The binder covers a largely helical surface of its target, a DNA mimic protein DMP19 C-terminal domain-containing protein from Bacteroidaceae. Acidic side chains share this surface with aromatic rings and a methionine.

Target sequence, possibly one domain of the protein: MNALDNILEKIPYLSADDIIQTLGEEMYKGKDKDFPELDKLGNYPNFIQDAIYIIEFDTELAMNGIGGVLDNRTACLIPKIIKAFQNIGSNQEADILSQIYVINQTSPWSNEIETLGKSFYLYTDFDIWSLLETYVEQEKNKYIANTHLNRP

Starting minibinder, 72 residues: MTEYDRAVMEKFVEDAERQSFESFVKSLKRDVYYLAGEYGATDEEIERMERLADAVAEGGPSAIDALRELLN

The predicted pose of the binder on its target:
Amino acid sequence: MNALDNILEKIPYLSADDIIQTLGEEMYKGKDKDFPELDKLGNYPNFIQDAIYIIEFDTELAMNGIGGVLDNRTACLIPKIIKAFQNIGSNQEADILSQIYVINQTSPWSNEIETLGKSFYLYTDFDIWSLLETYVEQEKNKYIANTHLNRP
Amino acid sequence: MTEYDRAVMEKFVEDAERQSFESFVKSLKRDVYYLAGEYGATDEEIERMERLADAVAEGGPSAIDALRELLN
Repeated sequence: MNALDNILEKIPYLSADDIIQTLGEEMYKGKDKDFPELDKLGNYPNFIQDAIYIIEFDTELAMNGIGGVLDNRTACLIPKIIKAFQNIGSNQEADILSQIYVINQTSPWSNEIETLGKSFYLYTDFDIWSLLETYVEQEKNKYIANTHLNRP
Repeated sequence: MTEYDRAVMEKFVEDAERQSFESFVKSLKRDVYYLAGEYGATDEEIERMERLADAVAEGGPSAIDALRELLN
């Protein structure tokens, strides 16, 4: 079992905030990978995938700016990150990232990308972590209810 | 102070300027582990920075002021 499988087993016992924080720690912990490749999460619950994509985006943006998001492993995840922002209700962030994604296809060094990359509202009007926490709590409760209904 | 130690401390100071303290402390160990991969940090170096992250979370905003002074 990998670190993500262990988190899934603990979902009934973790708050949404604990799930998000544990995901963020385990995604980068250790030199030996014990976390799945981020482009191979298809069999995990959708709300878990969305949380992982938001965390990866925030981390890479904070570490390396929009250039890192577009050049590093995050680059192949951008459509999934856009969808994750939409799912948690952050349509402003989804729109900004969608514009950057389109512009990057034809003008990868444009000043417009840099300007848009500084316009993310992650921590201002709505606090992205509060939105993600609310989303994860709601989806966690659905997940637990479905697990109880399907217990052998 | 290793290059890894400095990178972690600088990131903590930078991130604290962008967020409420409550939100900021959620990213501390994530950043410790991310930077450990970039710098090839040893287990001992990582454990030292985990302890720093815990101390910052417990110490509140004044811990960030102490880091700024140490870096200068």

All structures and outcomes here are predicted by computation, and none has been checked by experiment. Each step makes substitutions in the binder, starting from the best design so far, and only improvements are carried forward.

## Step 1: Position 57

A57, in the binder's third helix, has no lasting contact with the target. True or false: A to K at position 57 weakens predicted binding.

False, predicted binding strengthens, and K57 is kept. The lysine finds no stable partner either, so contacts do not explain the gain. Extra positive charge may suit the acidic target.

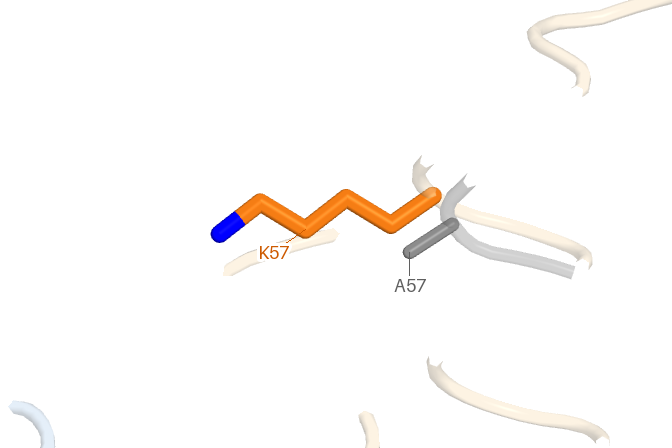
A to K at position 57, old side chain gray and new orange, with no target residue (blue in other close-ups) near enough to draw. The close-ups each come from a single predicted structure, whose polar contacts are dashed; the discussion ignores those that don't recur across predictions.

## Step 2: Position 30

R30, in the binder's second helix, rests against target G24, Y28 and T59, hydrogen bonds to T59 and forms a salt bridge with D58. Would R to Y at position 30 be a gain or a loss?

A predicted loss. Tyrosine bonds to the backbone of target I20 and meets Q21, G24, Y28 and I55. That probably cannot repay losing the links to D58 and T59, along with binder K26's bridge to target D17.

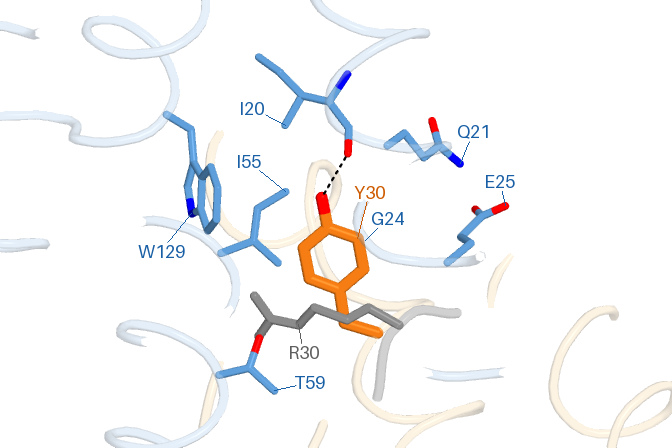
R to Y at position 30, with target I20, Q21, G24, I55 and T59.

## Step 3: Position 34

Binder Y34, also in the second helix, lies against target Y28, T59 and M63 and hydrogen bonds to E60 and N64. Which direction does binding move with Y to V at position 34?

Sharply downward, in the prediction. Valine retains only target Y28 and M63, apparently lacking the reach and the hydroxyl that the other contacts need.

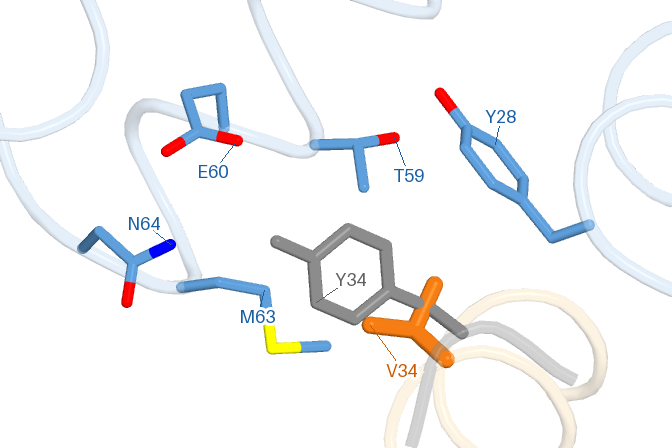
Y to V at position 34, with target Y28, T59, E60, M63 and N64.

## Step 4: Positions 19, 23 and 33

The binder's loop residue Q19 touches target Y123, its S23 hydrogen bonds to target D127, and its Y33 lies along target E25, Y28 and K29. True or false: combining Q to V at position 19, S to I at position 23 and Y to K at position 33 weakens predicted binding.

True, it is predicted to weaken. V19 loses contact, I23 touches target D127 without bonding, and K33 keeps tyrosine's neighbors. Binder K26 gains a backbone hydrogen bond to target Q21. No single substitution can be blamed.

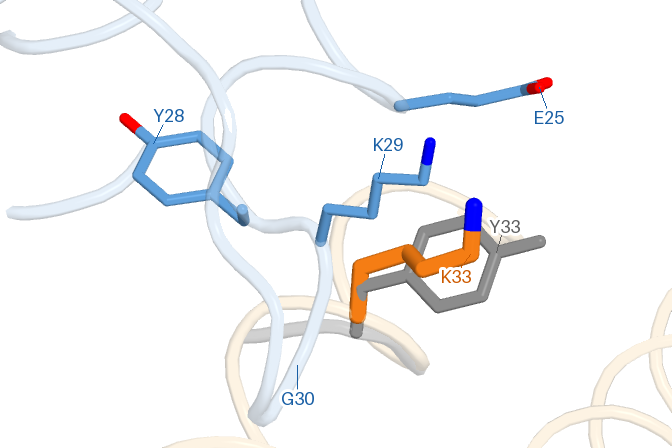
Y to K at position 33, with target E25, Y28, K29 and G30.

## Step 5: Positions 19, 30 and 33

Binder Q19 meets target Y123, while binder R30 and Y33 both touch target Y28. Would Q to D at position 19, R to Q at position 30 and Y to K at position 33 together be a gain or a loss?

A large predicted loss, with no reliable placement of the binder. Removing arginine's charge near target D58 may contribute, but the effects cannot be separated.

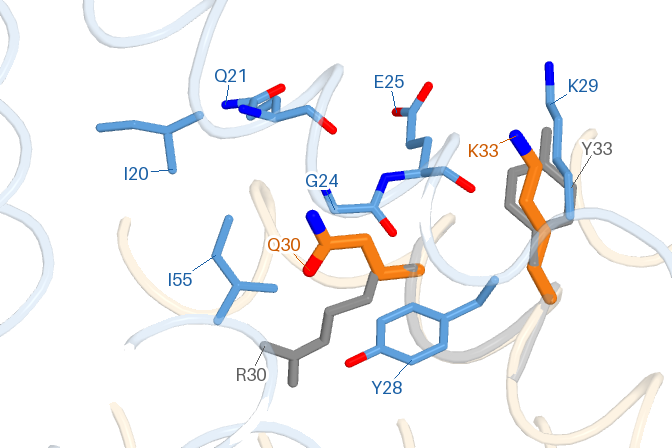
R to Q at position 30 and Y to K at position 33, overlaid on the earlier pose near target G24, E25, Y28 and K29.

## Step 6: Position 30

Binder R30 reaches target D58 and T59. Which way does binding move with R to T at position 30?

Predicted binding falls steeply. Threonine bonds to the backbone of target G24 and E25 and touches Y28, but seems too short to engage D58 and T59.

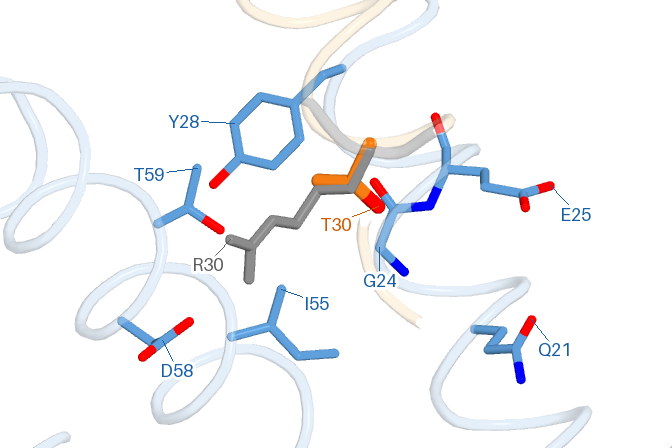
R to T at position 30, with target G24, E25, Y28, D58 and T59.

## Step 7: Position 33

Y33, on the binder's second helix, covers target E25, Y28 and K29. True or false: Y to D at position 33 weakens predicted binding.

True, the computed drop is large, and no dependable complex emerges. A short, acidic side chain plausibly covers less surface and repels target E25.

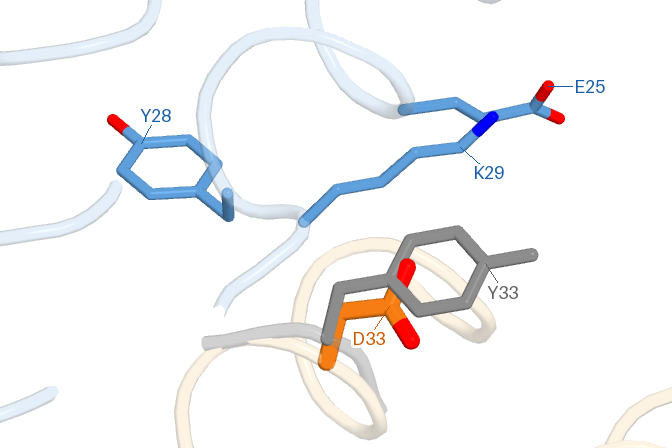
Y to D at position 33, with target E25, Y28 and K29.

## Step 8: Position 18

R18, in the binder's first helix, grazes target A62 and Y123. Would R to L at position 18 be a gain or a loss?

A loss in modelled binding. Leucine only brushes target L122, while binder Q19 and S23 let go of target Y123 and D127. The cost may lie in these neighboring changes.

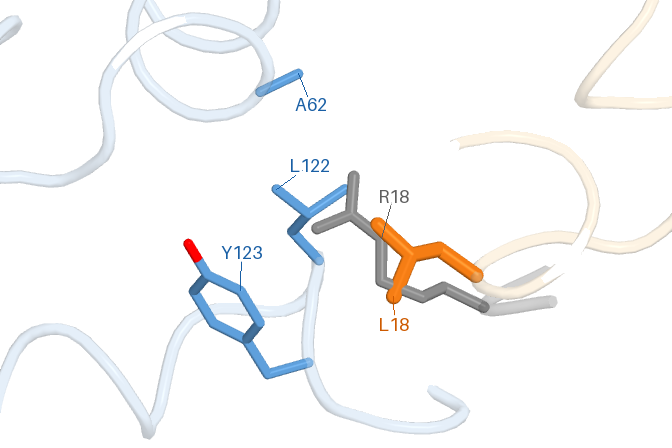
R to L at position 18, with target A62, L122 and Y123.

## Step 9: Position 34

Binder Y34 hydrogen bonds to target E60 and N64. Which direction does binding take with Y to I at position 34?

Far downward, by prediction, and the binder's placement becomes uncertain. As with valine, a branched hydrocarbon seems a poor replacement for a ring tipped with a hydroxyl.

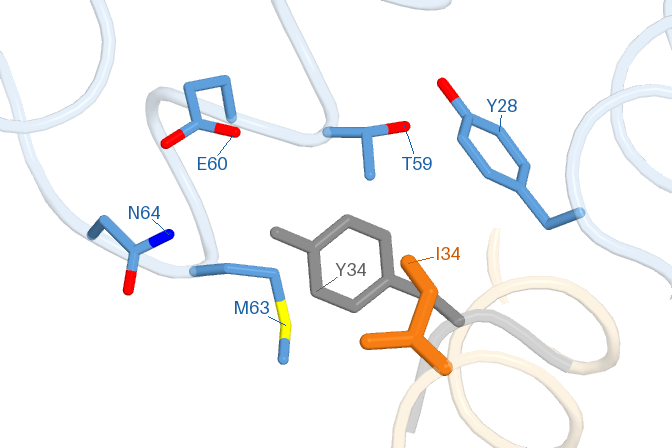
Y to I at position 34, with target Y28, T59, E60, M63 and N64.

## Step 10: Position 18

Binder R18 skims target A62 and Y123. True or false: R to S at position 18 weakens predicted binding.

True, it is expected to weaken. Serine keeps faint contact with target Y123, and binder K26 picks up target Q21. These contacts do not clearly explain the loss.

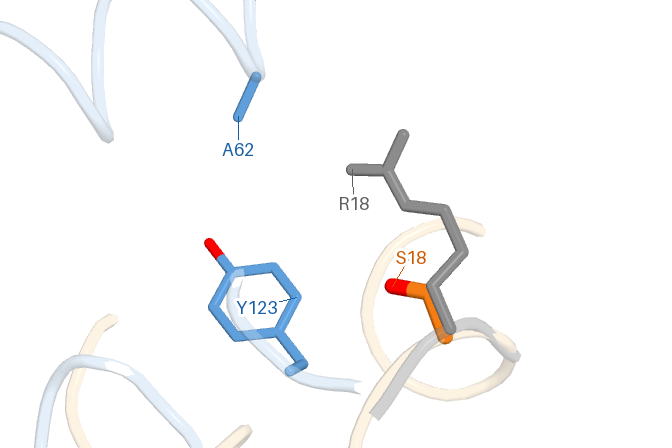
R to S at position 18, with target A62 and Y123.

## Step 11: Position 18

Binder R18 again starts in light contact with target A62 and Y123. Would R to V at position 18 be a gain or a loss?

Neither, as predicted binding hardly changes, so arginine stays. Valine settles against target Y123, binder Q19 bonds to target W129, and binder K26 touches target Q21. Added contacts evidently need not improve a design.

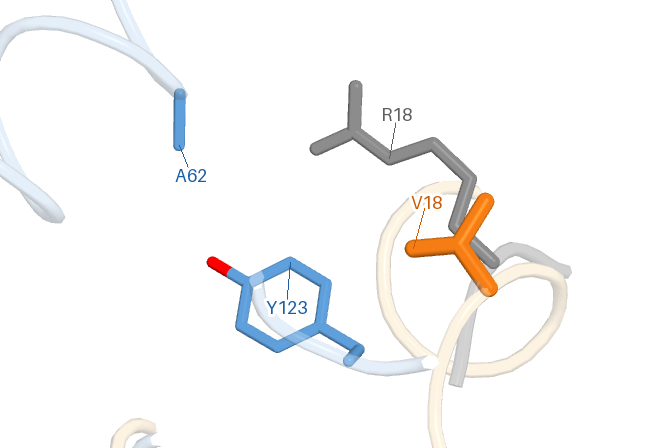
R to V at position 18, with target A62 and Y123.

## Step 12: Position 35

L35, in the binder's second helix, presses on target M63. Where does binding go with L to V at position 35?

Steeply down, in the computation. The shorter valine scarcely reaches M63, and binder Q19 loses target Y123. Close nonpolar contact with the methionine probably matters.

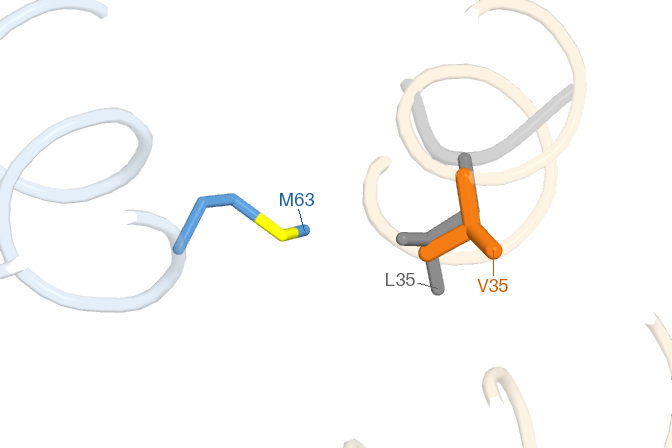
L to V at position 35, with target M63.

## Step 13: Position 30

Binder R30 bonds to target D58 and T59. True or false: R to P at position 30 weakens predicted binding.

True, and the predicted loss is large. Proline keeps only target G24 and Y28, though other binder residues gain contacts with target I20 and W129. The missing polar links are a likely cause, and proline may also strain the helix.

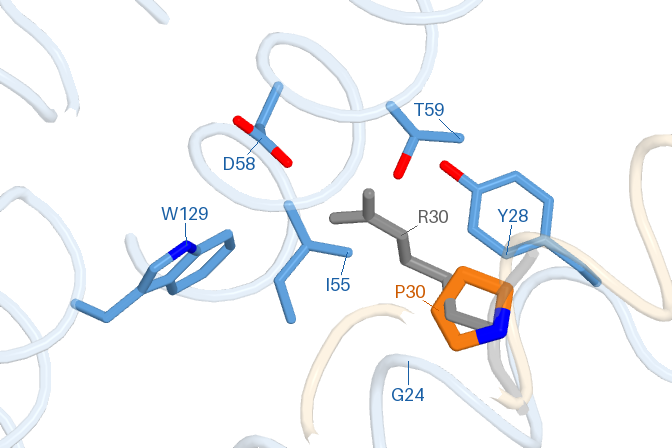
R to P at position 30, with target G24, Y28, D58, T59 and W129.

## Step 14: Position 26

K26, in the binder's second helix, forms salt bridges with target D17 and E133 and leans on W129. Would K to N at position 26 be a gain or a loss?

A computed loss. Asparagine merely grazes target D17 and Q21, presumably lacking the length and charge to hold the two acids.

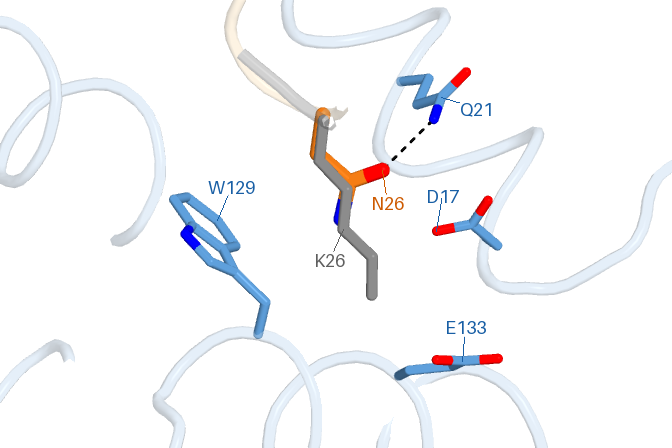
K to N at position 26, with target D17, Q21, W129 and E133.

## Step 15: Position 33

Binder Y33 rests on target E25, Y28 and K29. Which direction does binding move with Y to Q at position 33?

Nowhere much; the prediction stays about flat, and tyrosine remains. Glutamine keeps the same partners, suggesting that the ring is dispensable, although binder E50 now sits near the similarly charged target E25.

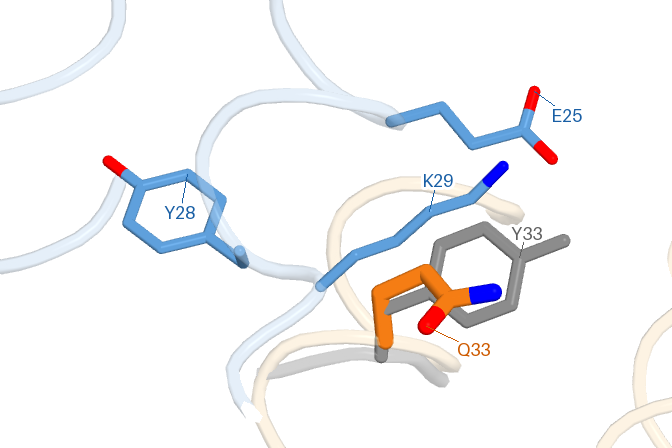
Y to Q at position 33, with target E25, Y28 and K29.

## Step 16: Position 15

D15, in the binder's first helix, has no consistent target partner. True or false: D to L at position 15 weakens predicted binding.

False, modelled binding strengthens, and L15 is kept. Leucine sits against target A62, binder R18 settles on target Y123, and binder Q19 moves from there to target L122. New nonpolar contact and less negative charge probably both help.

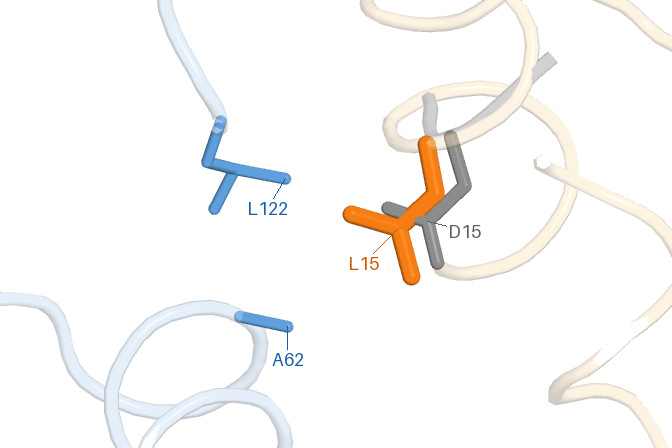
D to L at position 15, with target A62 and L122.

## Step 17: Position 33

Binder Y33 still spans target E25, Y28 and K29. Would Y to K at position 33 alone be a gain or a loss?

A heavy predicted loss. Lysine loses target K29, and binder R30 shifts its packing from target T59 to I55 and W129. With target E25 and K29 both nearby, either charge may meet repulsion, which would fit the aspartate and glutamine results too.

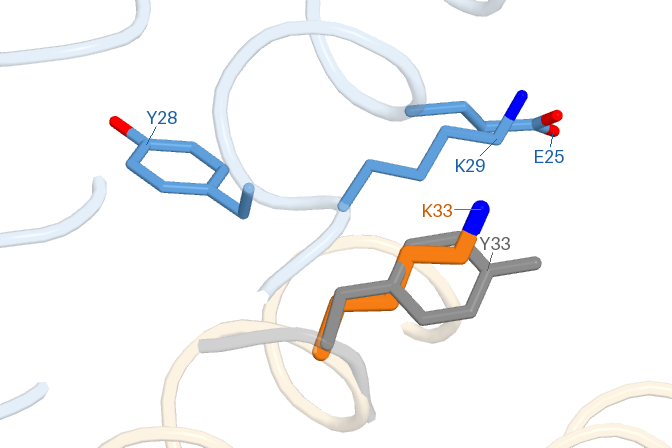
Y to K at position 33, with target E25, Y28 and K29.

## Step 18: Positions 18, 30 and 31

The binder's R18 touches target Y123, its R30 bonds to target D58 and T59, and its D31 meets target M63. Which way does binding move with R to L at position 18, R to T at position 30 and D to Y at position 31?

Upward, by prediction, and all three are kept. L18 lies against target L122 and Y123. T30 touches target G24 and Y28 and bonds to the E25 backbone. Y31 hydrogen bonds to target D58 and covers T59, A62 and M63.

Binder L18 and T30 each fare worse alone in an earlier design. Tyrosine may take over arginine's partners, making threonine acceptable, but no variant isolates its contribution.

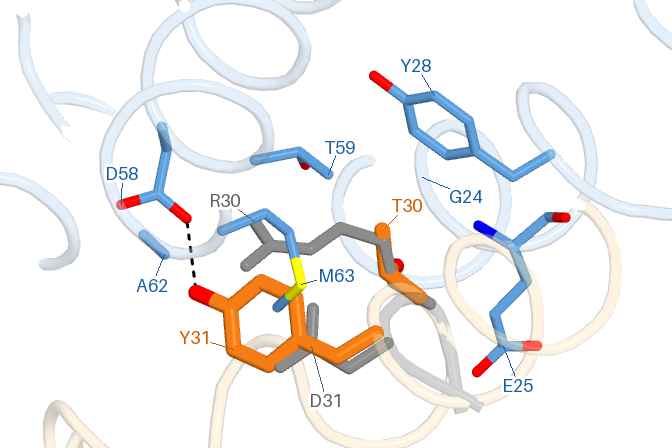
R to T at position 30 and D to Y at position 31, with target E25, Y28, D58, T59, A62 and M63.

## Step 19: Positions 15, 31 and 57

The binder's L15 touches target A62, its Y31 bonds to target D58, and its K57 brushes target Q21. True or false: combining L to V at position 15, Y to F at position 31 and K to E at position 57 weakens predicted binding.

True, the prediction is much weaker. V15 hardly reaches target A62, F31 keeps target A62 and M63 but loses D58 and T59, and E57 has no lasting contact. Shorter reach, a missing hydroxyl and added negative charge could each contribute.

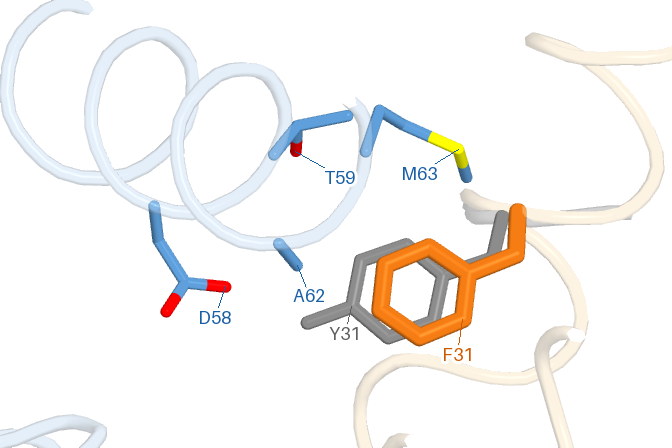
Y to F at position 31, with target D58, T59, A62 and M63.

## What this target wants

The best design overall comes from step 18 and is predicted to bind far better than the start. It carries the new residues L15, L18, T30, Y31 and K57.

Final sequence: MTEYDRAVMEKFVELAELQSFESFVKSLKTYVYYLAGEYGATDEEIERMERLADAVKEGGPSAIDALRELLN

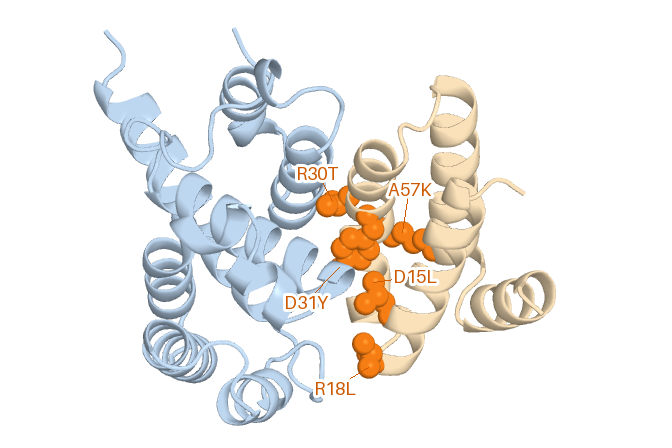
The final complex, target pale blue and binder pale orange, with side chains that differ from the start as orange spheres.

The predictions favor an interface carried by the binder's second helix: lysine at 26 for target D17 and E133, tyrosine at 34 for target E60 and N64, and leucine at 35 against target M63. Position 33 suits a sizeable neutral residue, tyrosine or glutamine. Target D58 and T59 appear to need a partner, either arginine at binder position 30 or, in the final combination, tyrosine at 31. Elsewhere, the predictions favor leucine at 15 against target A62 and lysine at 57, while leucine at 18 fares well only in combination.

They disfavor charge at binder position 33, shorter side chains at 26, 34 and 35, and removing arginine from 30 with nothing to take over its contacts.